# Designing a minibinder against the IS166 transposase C homeodomain protein

The target is the transposase C of IS166 homeodomain protein, from Enterobacteriaceae.

Target sequence: MNNELLDDIELLKAMLRKQQSRLRQYVCQVAGYEQEIERLKAQLDRLRRMLFGQSSEKKRHKLENQIRQAEKRLSELENRLNTARNLLEDASSVTDSPDTSPPSENPIASKPESPG

Starting minibinder: SPPIVAALPDGTRIFLFVDDGEIGAFDPRNDKQYTIDADSFSKLISGLSAESEITLYDEDGNPEKVTARSYAYDPDDNTYSPVTVDDLKKFLNQ

Predicted complex (target, then binder):
Amino acid sequence: MNNELLDDIELLKAMLRKQQSRLRQYVCQVAGYEQEIERLKAQLDRLRRMLFGQSSEKKRHKLENQIRQAEKRLSELENRLNTARNLLEDASSVTDSPDTSPPSENPIASKPESPG
Amino acid sequence: SPPIVAALPDGTRIFLFVDDGEIGAFDPRNDKQYTIDADSFSKLISGLSAESEITLYDEDGNPEKVTARSYAYDPDDNTYSPVTVDDLKKFLNQ
């Protein structure tokens, strides 16, 4: 009994530490992607101002390509941010139901959204 | 608890987090995950007003040397400030 209880306690502690690490990682990813998105938006504003004042056709084309590439990256970052937010929400959810869906966008019966 | 950030001279900001007895490091600019060894973390934290050379290890264990200085990031204000002892205690105790 004492050995079985100690083994169960150590397993629960390991599971808790792993879940806490996962939560910290997702919080960090969300914060990181949010910050990088703001940096990229500022870069886009600078590029668009440079394009507005540029009369050289060669330099305009170069700036337009840089803007297009930055816009593509911004869209990718927003997708990554959304994914990280979903992972954070999933990892922070406590569900009593054993009926958990596979990784899918479809809603399933369990209600993990209880606040507090 | 606020993240600690390793700021590189090129503007890259690497977000640090505790990972089960290790320090994880996330670079959102390049979508890369690293670990940072204890010596590098200690140098980074000790050199508040100066840049330090640190070693990051990628997921394959390959080392990468970067120059960085540390900040505490406040997500409520979206601000960066010098790391205090209280910030470090909160970071390590999460």
């Amino acid at each position: 009994m004492n050995n079985e209880l100690l083994d169960d306690i150590e397993l629960l502690k390991a599971m808790l530490r792993k879940q806490q690490s996962r939560l910290r990682q997702y919080v960090c990813q969300v914060a990181g992607y949010e910050q990088e998105i703001e940096r990229l938006k500022a870069q886009l504003d600078r590029l668009r101002r440079m394009l507005f004042g540029q009369s050289s056709e060669k330099k305009r084309h170069k700036l337009e390509n840089q803007i297009r590439q930055a816009e593509k990256r911004l869209s990718e970052l927003e997708n990554r941010l959304n994914t990280a937010r979903n992972l954070l929400e999933d990892a922070s959810s406590v569900t009593d139901s054993p009926d958990t869906s596979p990784p899918s966008e479809n809603p399933i019966a369990s209600k993990p959204e209880s606040p507090g | 608890s606020p993240p600690i950030v390793a700021a590189l001279p090129d503007g890259t900001r690497i977000f640090l987090f505790v990972d089960d007895g290790e320090i994880g490091a996330f670079d959102p600019r390049n979508d890369k995950q690293y670990t940072i060894d204890a010596d590098s973390f200690s140098k980074l934290i000790s050199g508040l007003s100066a840049e330090s050379e640190i070693t990051l290890y990628d997921e394959d264990g390959n080392p990468e040397k970067v120059t960085a200085r540390s900040y505490a990031y406040d997500p409520d204000d979206n601000t960066y400030s010098p790391v205090t002892v209280d910030d470090l205690k909160k970071f390590l105790n999460q």

Every structure and binding effect described here is a computer prediction, not a measurement.

## 1. F15→T and V18→M

The binder's F15 rests against the target's C28, A31, G32 and Q35, while its V18 touches the target's R24 and shares a backbone hydrogen bond with it. Are F15→T and V18→M together bad news for predicted binding?

Yes, it suffers badly, and no reliable complex emerges. Threonine probably covers too little of the helix, though either substitution could be responsible.

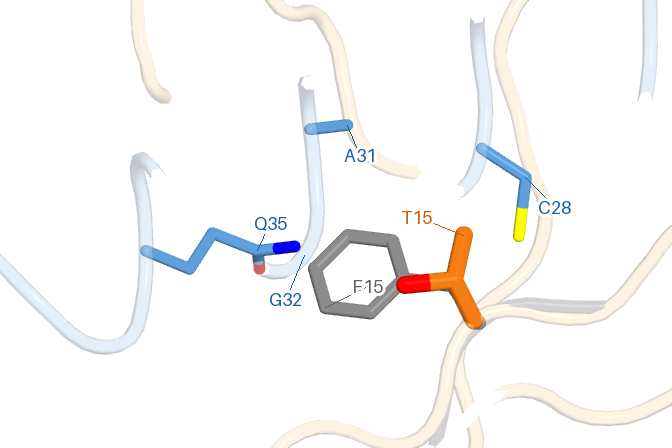
F15→T beside target C28, A31, G32 and Q35, with the old side chain gray, the new one orange and the target's residues blue. Only one of the repeated predictions is pictured each time, with dashes for its possible hydrogen bonds; the text counts only contacts that most of the models share.

## 2. F15→R

Back on the starting design, F15→R alone replaces the ring lying over target C28, A31 and G32. Is predicted binding diminished in this mutant?

Yes, greatly, and the binder finds no convincing placement. Small target residues leave a shallow, largely nonpolar patch, which likely suits a flat ring better than a charged chain.

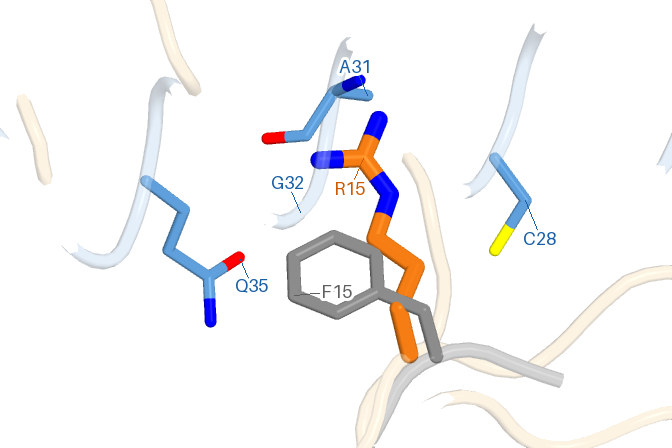
F15→R with target C28, A31, G32 and Q35.

## 3. R29→Y

The binder's loop residue R29 touches target E36, sits near the like-charged R39 and shares a backbone hydrogen bond with R73. Does R29→Y help or harm predicted binding?

It harms it severely, leaving the docking uncertain. Tyrosine removes a possible repulsion, but a rigid, neutral ring may be a poor partner for the acidic E36.

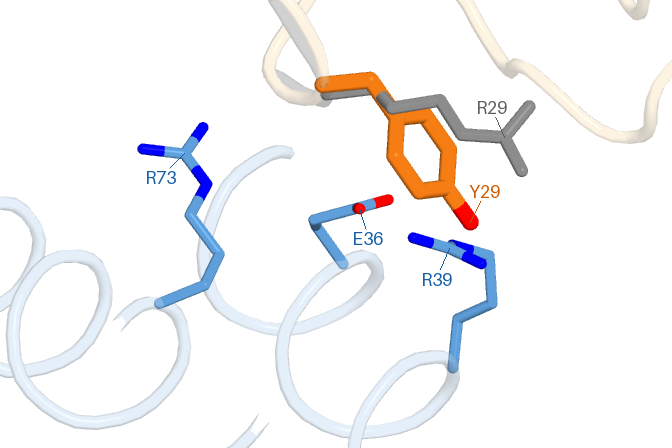
R29→Y laid onto the earlier design's pose, with target E36, R39 and R73.

## 4. F15→W

What is the likely effect of F15→W, which enlarges the ring covering target C28, A31, G32 and Q35?

Likely no real change in binding, so the starting design stays. Tryptophan covers the same residues in a shifted pose. The binder's Y73, N78 and Y80 gain hydrogen bonds to target Q35, while its D20 loses a salt bridge to target R17. These changes may offset each other.

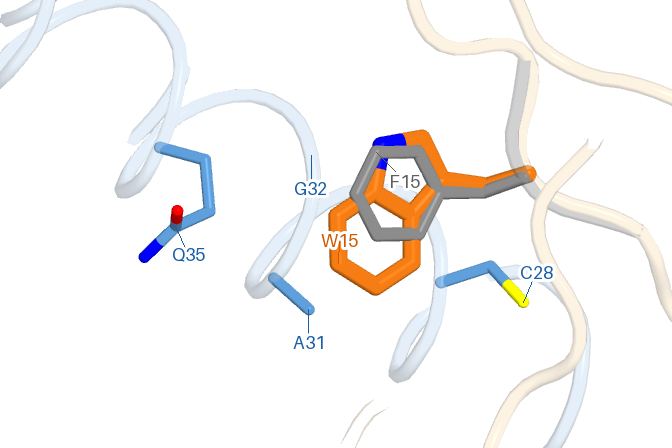
F15→W with target C28, A31, G32 and Q35, the old binder laid onto the new pose.

## 5. V18→Y

The binder's V18, on its second strand, meets target R24 through packing and a backbone hydrogen bond. Can V18→Y be regarded as beneficial for predicted engagement?

No, it is strongly detrimental, and no dependable pose remains. Tyrosine can stack against arginine, but here its broad ring may not fit beside the strand.

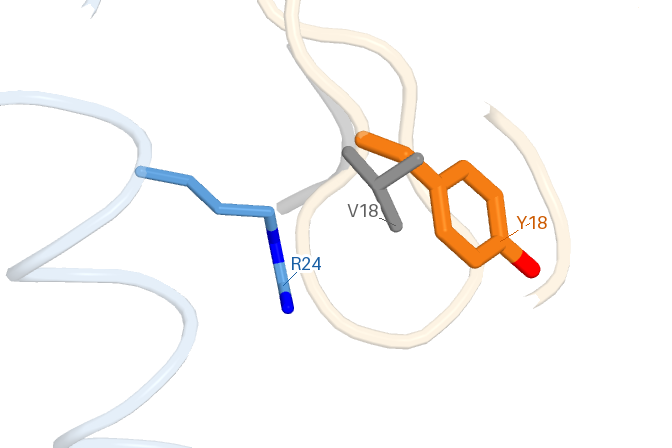
V18→Y laid onto the earlier design's pose, with target R24.

## 6. F26→Y

On the binder's third strand, F26 nestles against target C28, Q29 and Y33. Is adding a hydroxyl, through F26→Y, bad news for predicted binding?

Yes, very bad news: the complex can no longer be modelled with confidence. The ring's tip may sit where a hydroxyl has no room, or no hydrogen-bond partner to replace water.

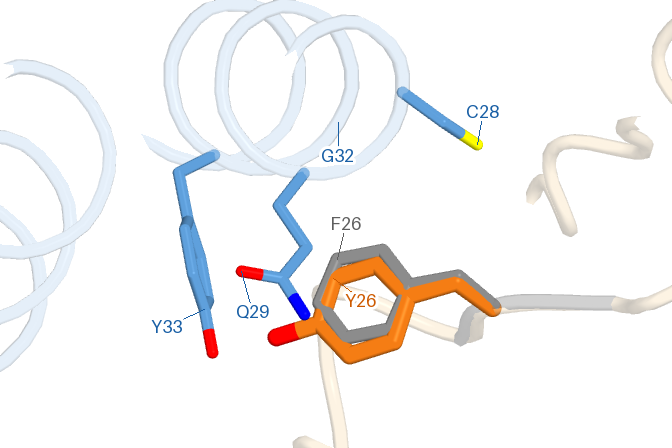
F26→Y laid onto the earlier design's pose, with target C28, Q29, G32 and Y33.

## 7. F15→N and R29→I

F15→N replaces the binder's ring over target C28, A31, G32 and Q35, and R29→I replaces its arginine beside target E36 and R39. Is predicted binding diminished?

Yes, sharply, with no trustworthy arrangement of the chains. A small polar group now faces the nonpolar patch and a greasy one faces charges. Either mismatch could explain the loss.

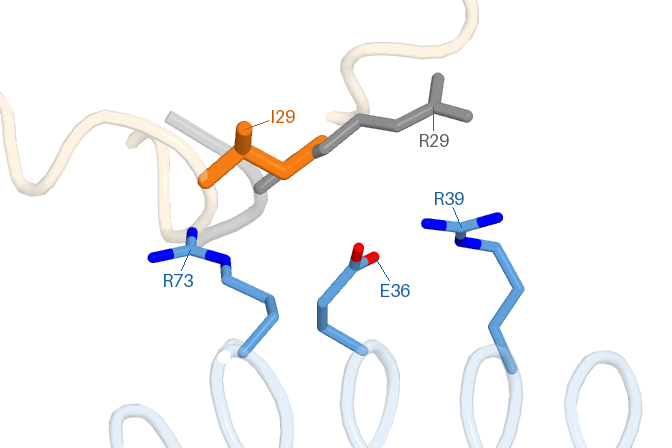
R29→I with target E36, R39 and R73.

## 8. R29→Q

R29→Q puts a neutral polar chain where the binder's arginine touches target E36, close to R39 and R73. Does it help or harm predicted binding?

It harms it, though less than tyrosine does. The pose shifts, but Q29 keeps the contact with E36 and the backbone hydrogen bond with R73. A flexible polar chain seems to preserve the fit, while attraction to E36 may be worth more than relief from R39.

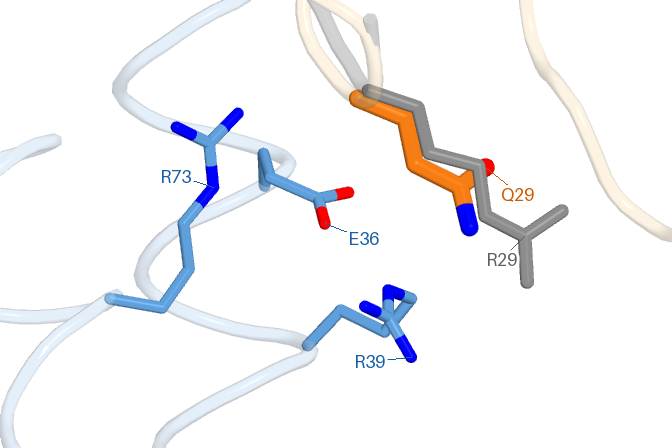
R29→Q with target E36, R39 and R73, the old binder laid onto the new pose.

## 9. F17→E

The binder's F17 lies along target R24, Q25 and C28. What is the likely effect of F17→E?

Likely a large loss in binding, with no credible pose. Glutamate could in principle pair with R24, but the site seems to need a broad surface against the cysteine and the stems of its neighbours.

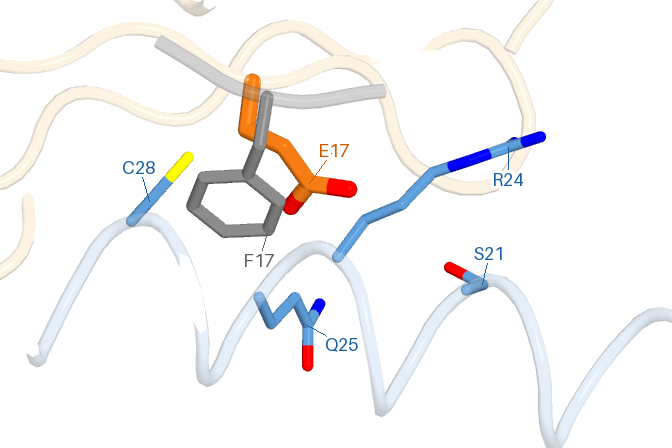
F17→E with target S21, R24, Q25 and C28.

## 10. I14→L and V18→R

The starting design is still the best design so far. Its I14 makes no lasting target contact, and its V18 sits against target R24. Can I14→L with V18→R be regarded as beneficial for predicted engagement?

Yes, and this mutant becomes the best design so far. L14 still makes no steady contact. R18 leans on R24 despite their like charges, without the backbone hydrogen bond, and in the shifted pose the binder's F26 leaves target C28. These contacts do not explain the gain, and neither substitution can claim it alone.

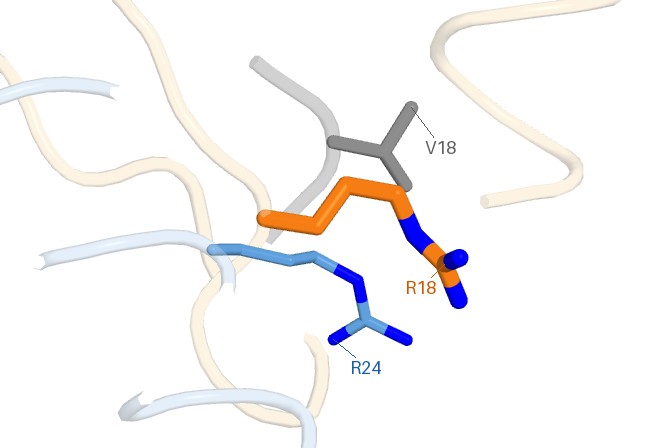
V18→R with target R24.

## 11. F17→W and G24→K

With L14 and R18 in place, F17→W enlarges the binder's ring on target R24, Q25 and C28, and G24→K changes a third-strand position with no steady contact. Is this bad news for predicted binding?

No, good news: it rises, and both substitutions are carried forward. W17 touches the same residues, perhaps more fully, while K24 stays uninvolved but might stabilize the strand. The binder's R18 trades packing on target R24 for a backbone hydrogen bond, and its D19 replaces D20 in bonding to target S21.

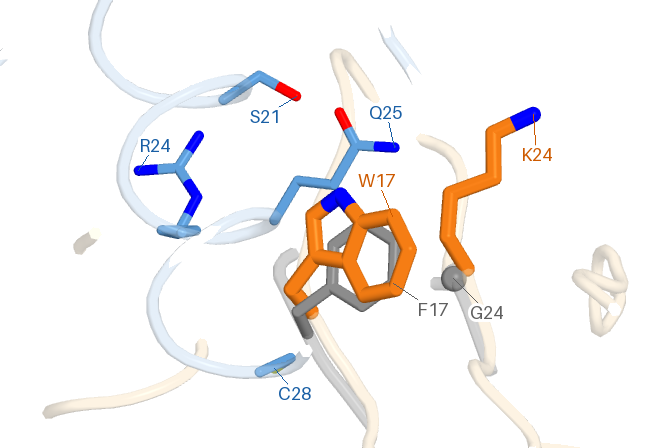
F17→W and G24→K with target S21, R24, Q25 and C28.

## 12. W17→V and R29→H

In the best design so far, W17 covers target R24, Q25 and C28, and R29 forms a salt bridge with target E36. Is predicted binding diminished by W17→V with R29→H?

Yes, drastically, and no clear binding mode survives. Valine offers far less surface, and histidine is shorter and mostly uncharged. Either may matter.

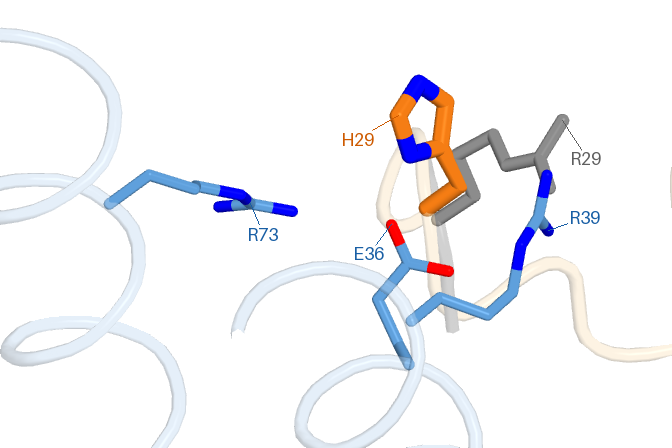
R29→H with target E36, R39 and R73.

## 13. F26→I and Y80→S

The binder's F26 now contacts target Q29 and Y33, while its Y80 only grazes target Q35. Do F26→I and Y80→S help or harm predicted binding?

They harm it. I26 reaches Q29 but not Y33, and S80 loses touch with the target. The binder's R29 also loses its salt bridge to target E36, and its R13 approaches the like-charged target R39. Lost ring packing is a plausible cause, though the substitutions are not separated.

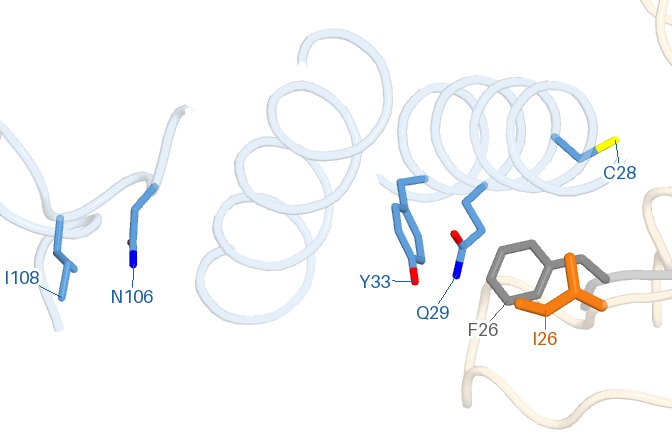
F26→I with target C28, Q29, Y33, N106 and I108.

## 14. F15→V

F15 still spans target C28, A31, G32 and Q35. What is the likely effect of F15→V on the best design so far?

Likely a loss in binding. V15 reaches only C28, and new contacts from the binder's R13, F26 and Y80 do not make up for it. Since tryptophan holds its own here and valine does not, the patch appears to need breadth as well as nonpolar character.

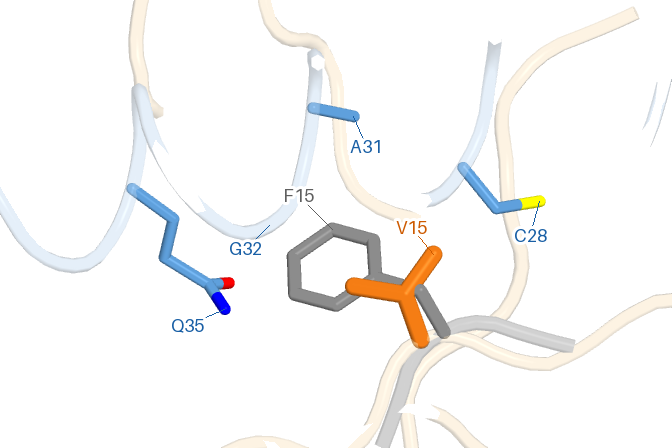
F15→V with target C28, A31, G32 and Q35.

## 15. L16→F

The binder's L16, between F15 and W17, just brushes target C28. Can L16→F be regarded as beneficial for predicted engagement?

No, it is inconsequential, and leucine stays. F16 makes the same faint contact. Side chains alternate sides along a strand, so this one probably points away from the target.

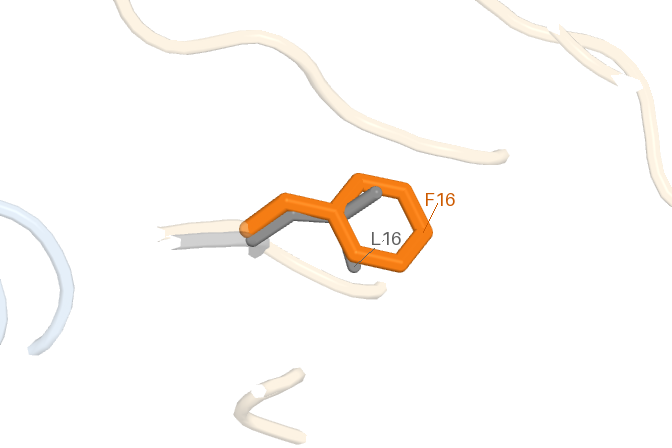
L16→F in close-up, with no target residue near enough to be drawn.

## 16. W17→F and R18→V

W17→F and R18→V restore the binder's original residues where W17 lies on target R24, Q25 and C28 and R18 shares a backbone hydrogen bond with R24. L14 and K24 remain. Is this bad news for predicted binding?

Yes, it suffers, so W17 and R18 stay. F17 and V18 keep the same partners, and the binder's D20 regains its backbone bond to target S21, so the contacts do not explain the drop. At least one of W17 and R18 appears to contribute.

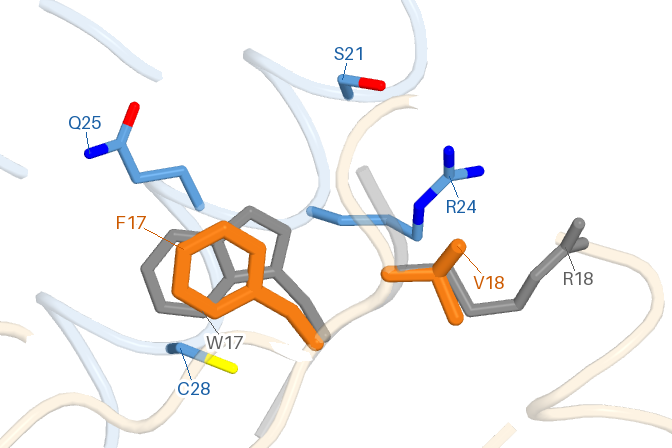
W17→F and R18→V with target S21, R24, Q25 and C28.

## 17. P3→I

On the binder's first strand, P3 only skims target A31. Is predicted binding diminished in the P3→I mutant?

No, it is enhanced, and the substitution is kept. I3 lightly touches target V27, C28 and A31. The binder's R13, Y73 and N78 gain hydrogen bonds to target Q35, while its Q94 loses a backbone bond to target R24. Isoleucine may extend the nonpolar cover, but its contacts are so light that the benefit could be indirect.

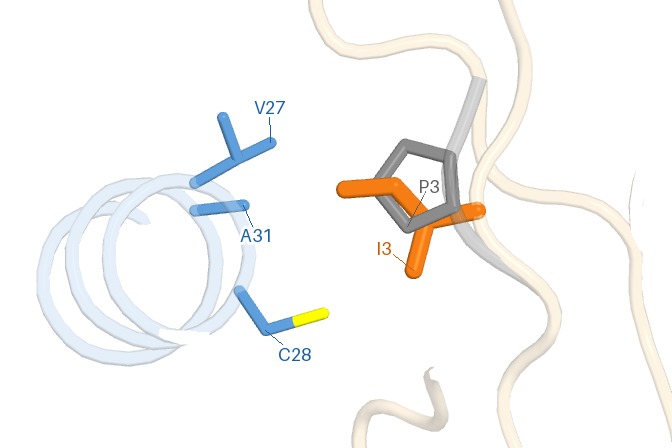
P3→I with target V27, C28 and A31.

## What this target wants from a binder

The best design overall carries P3→I, I14→L, F17→W, V18→R and G24→K, and is predicted to bind far better than the start, with a confidently modelled interface.

Final minibinder: SPIIVAALPDGTRLFLWRDDGEIKAFDPRNDKQYTIDADSFSKLISGLSAESEITLYDEDGNPEKVTARSYAYDPDDNTYSPVTVDDLKKFLNQ

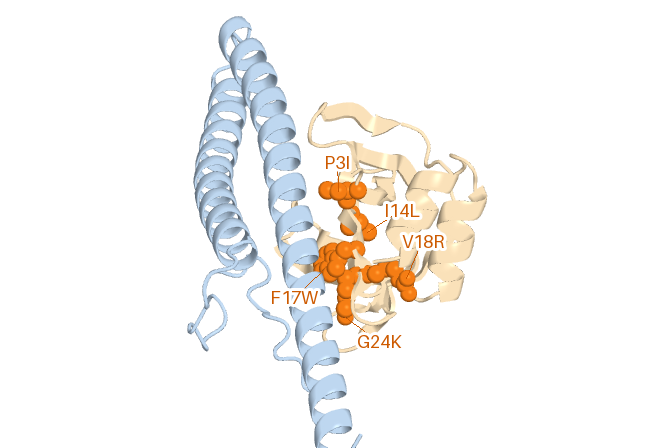
The final complex, with the target pale blue, the binder pale orange and the side chains that differ from the start as orange spheres.

The predictions favor aromatic rings laid along the target's helix. Binder position 15 needs phenylalanine or tryptophan over target C28, A31 and G32. Position 17 suits a large ring against target R24, Q25 and C28, with tryptophan in the best design. Position 26 does best with phenylalanine against target Q29 and Y33. At the margin, isoleucine is preferred to proline at position 3.

Around this core, the models favor polar partners. The binder's R29 pairs with target E36 and outperforms tyrosine and glutamine. Its R18 shares a backbone hydrogen bond with target R24. Its D31, never varied, forms salt bridges with target R73 and R80, and its R13, Y73, N78 and Y80 hydrogen-bond to target Q35.

The predictions argue against small or charged side chains at binder position 15, glutamate at 17, and tyrosine at 18, 26 or 29. They also caution against judging by a nearby like charge alone, since the best design keeps arginine at both 18 and 29, beside arginines of the target.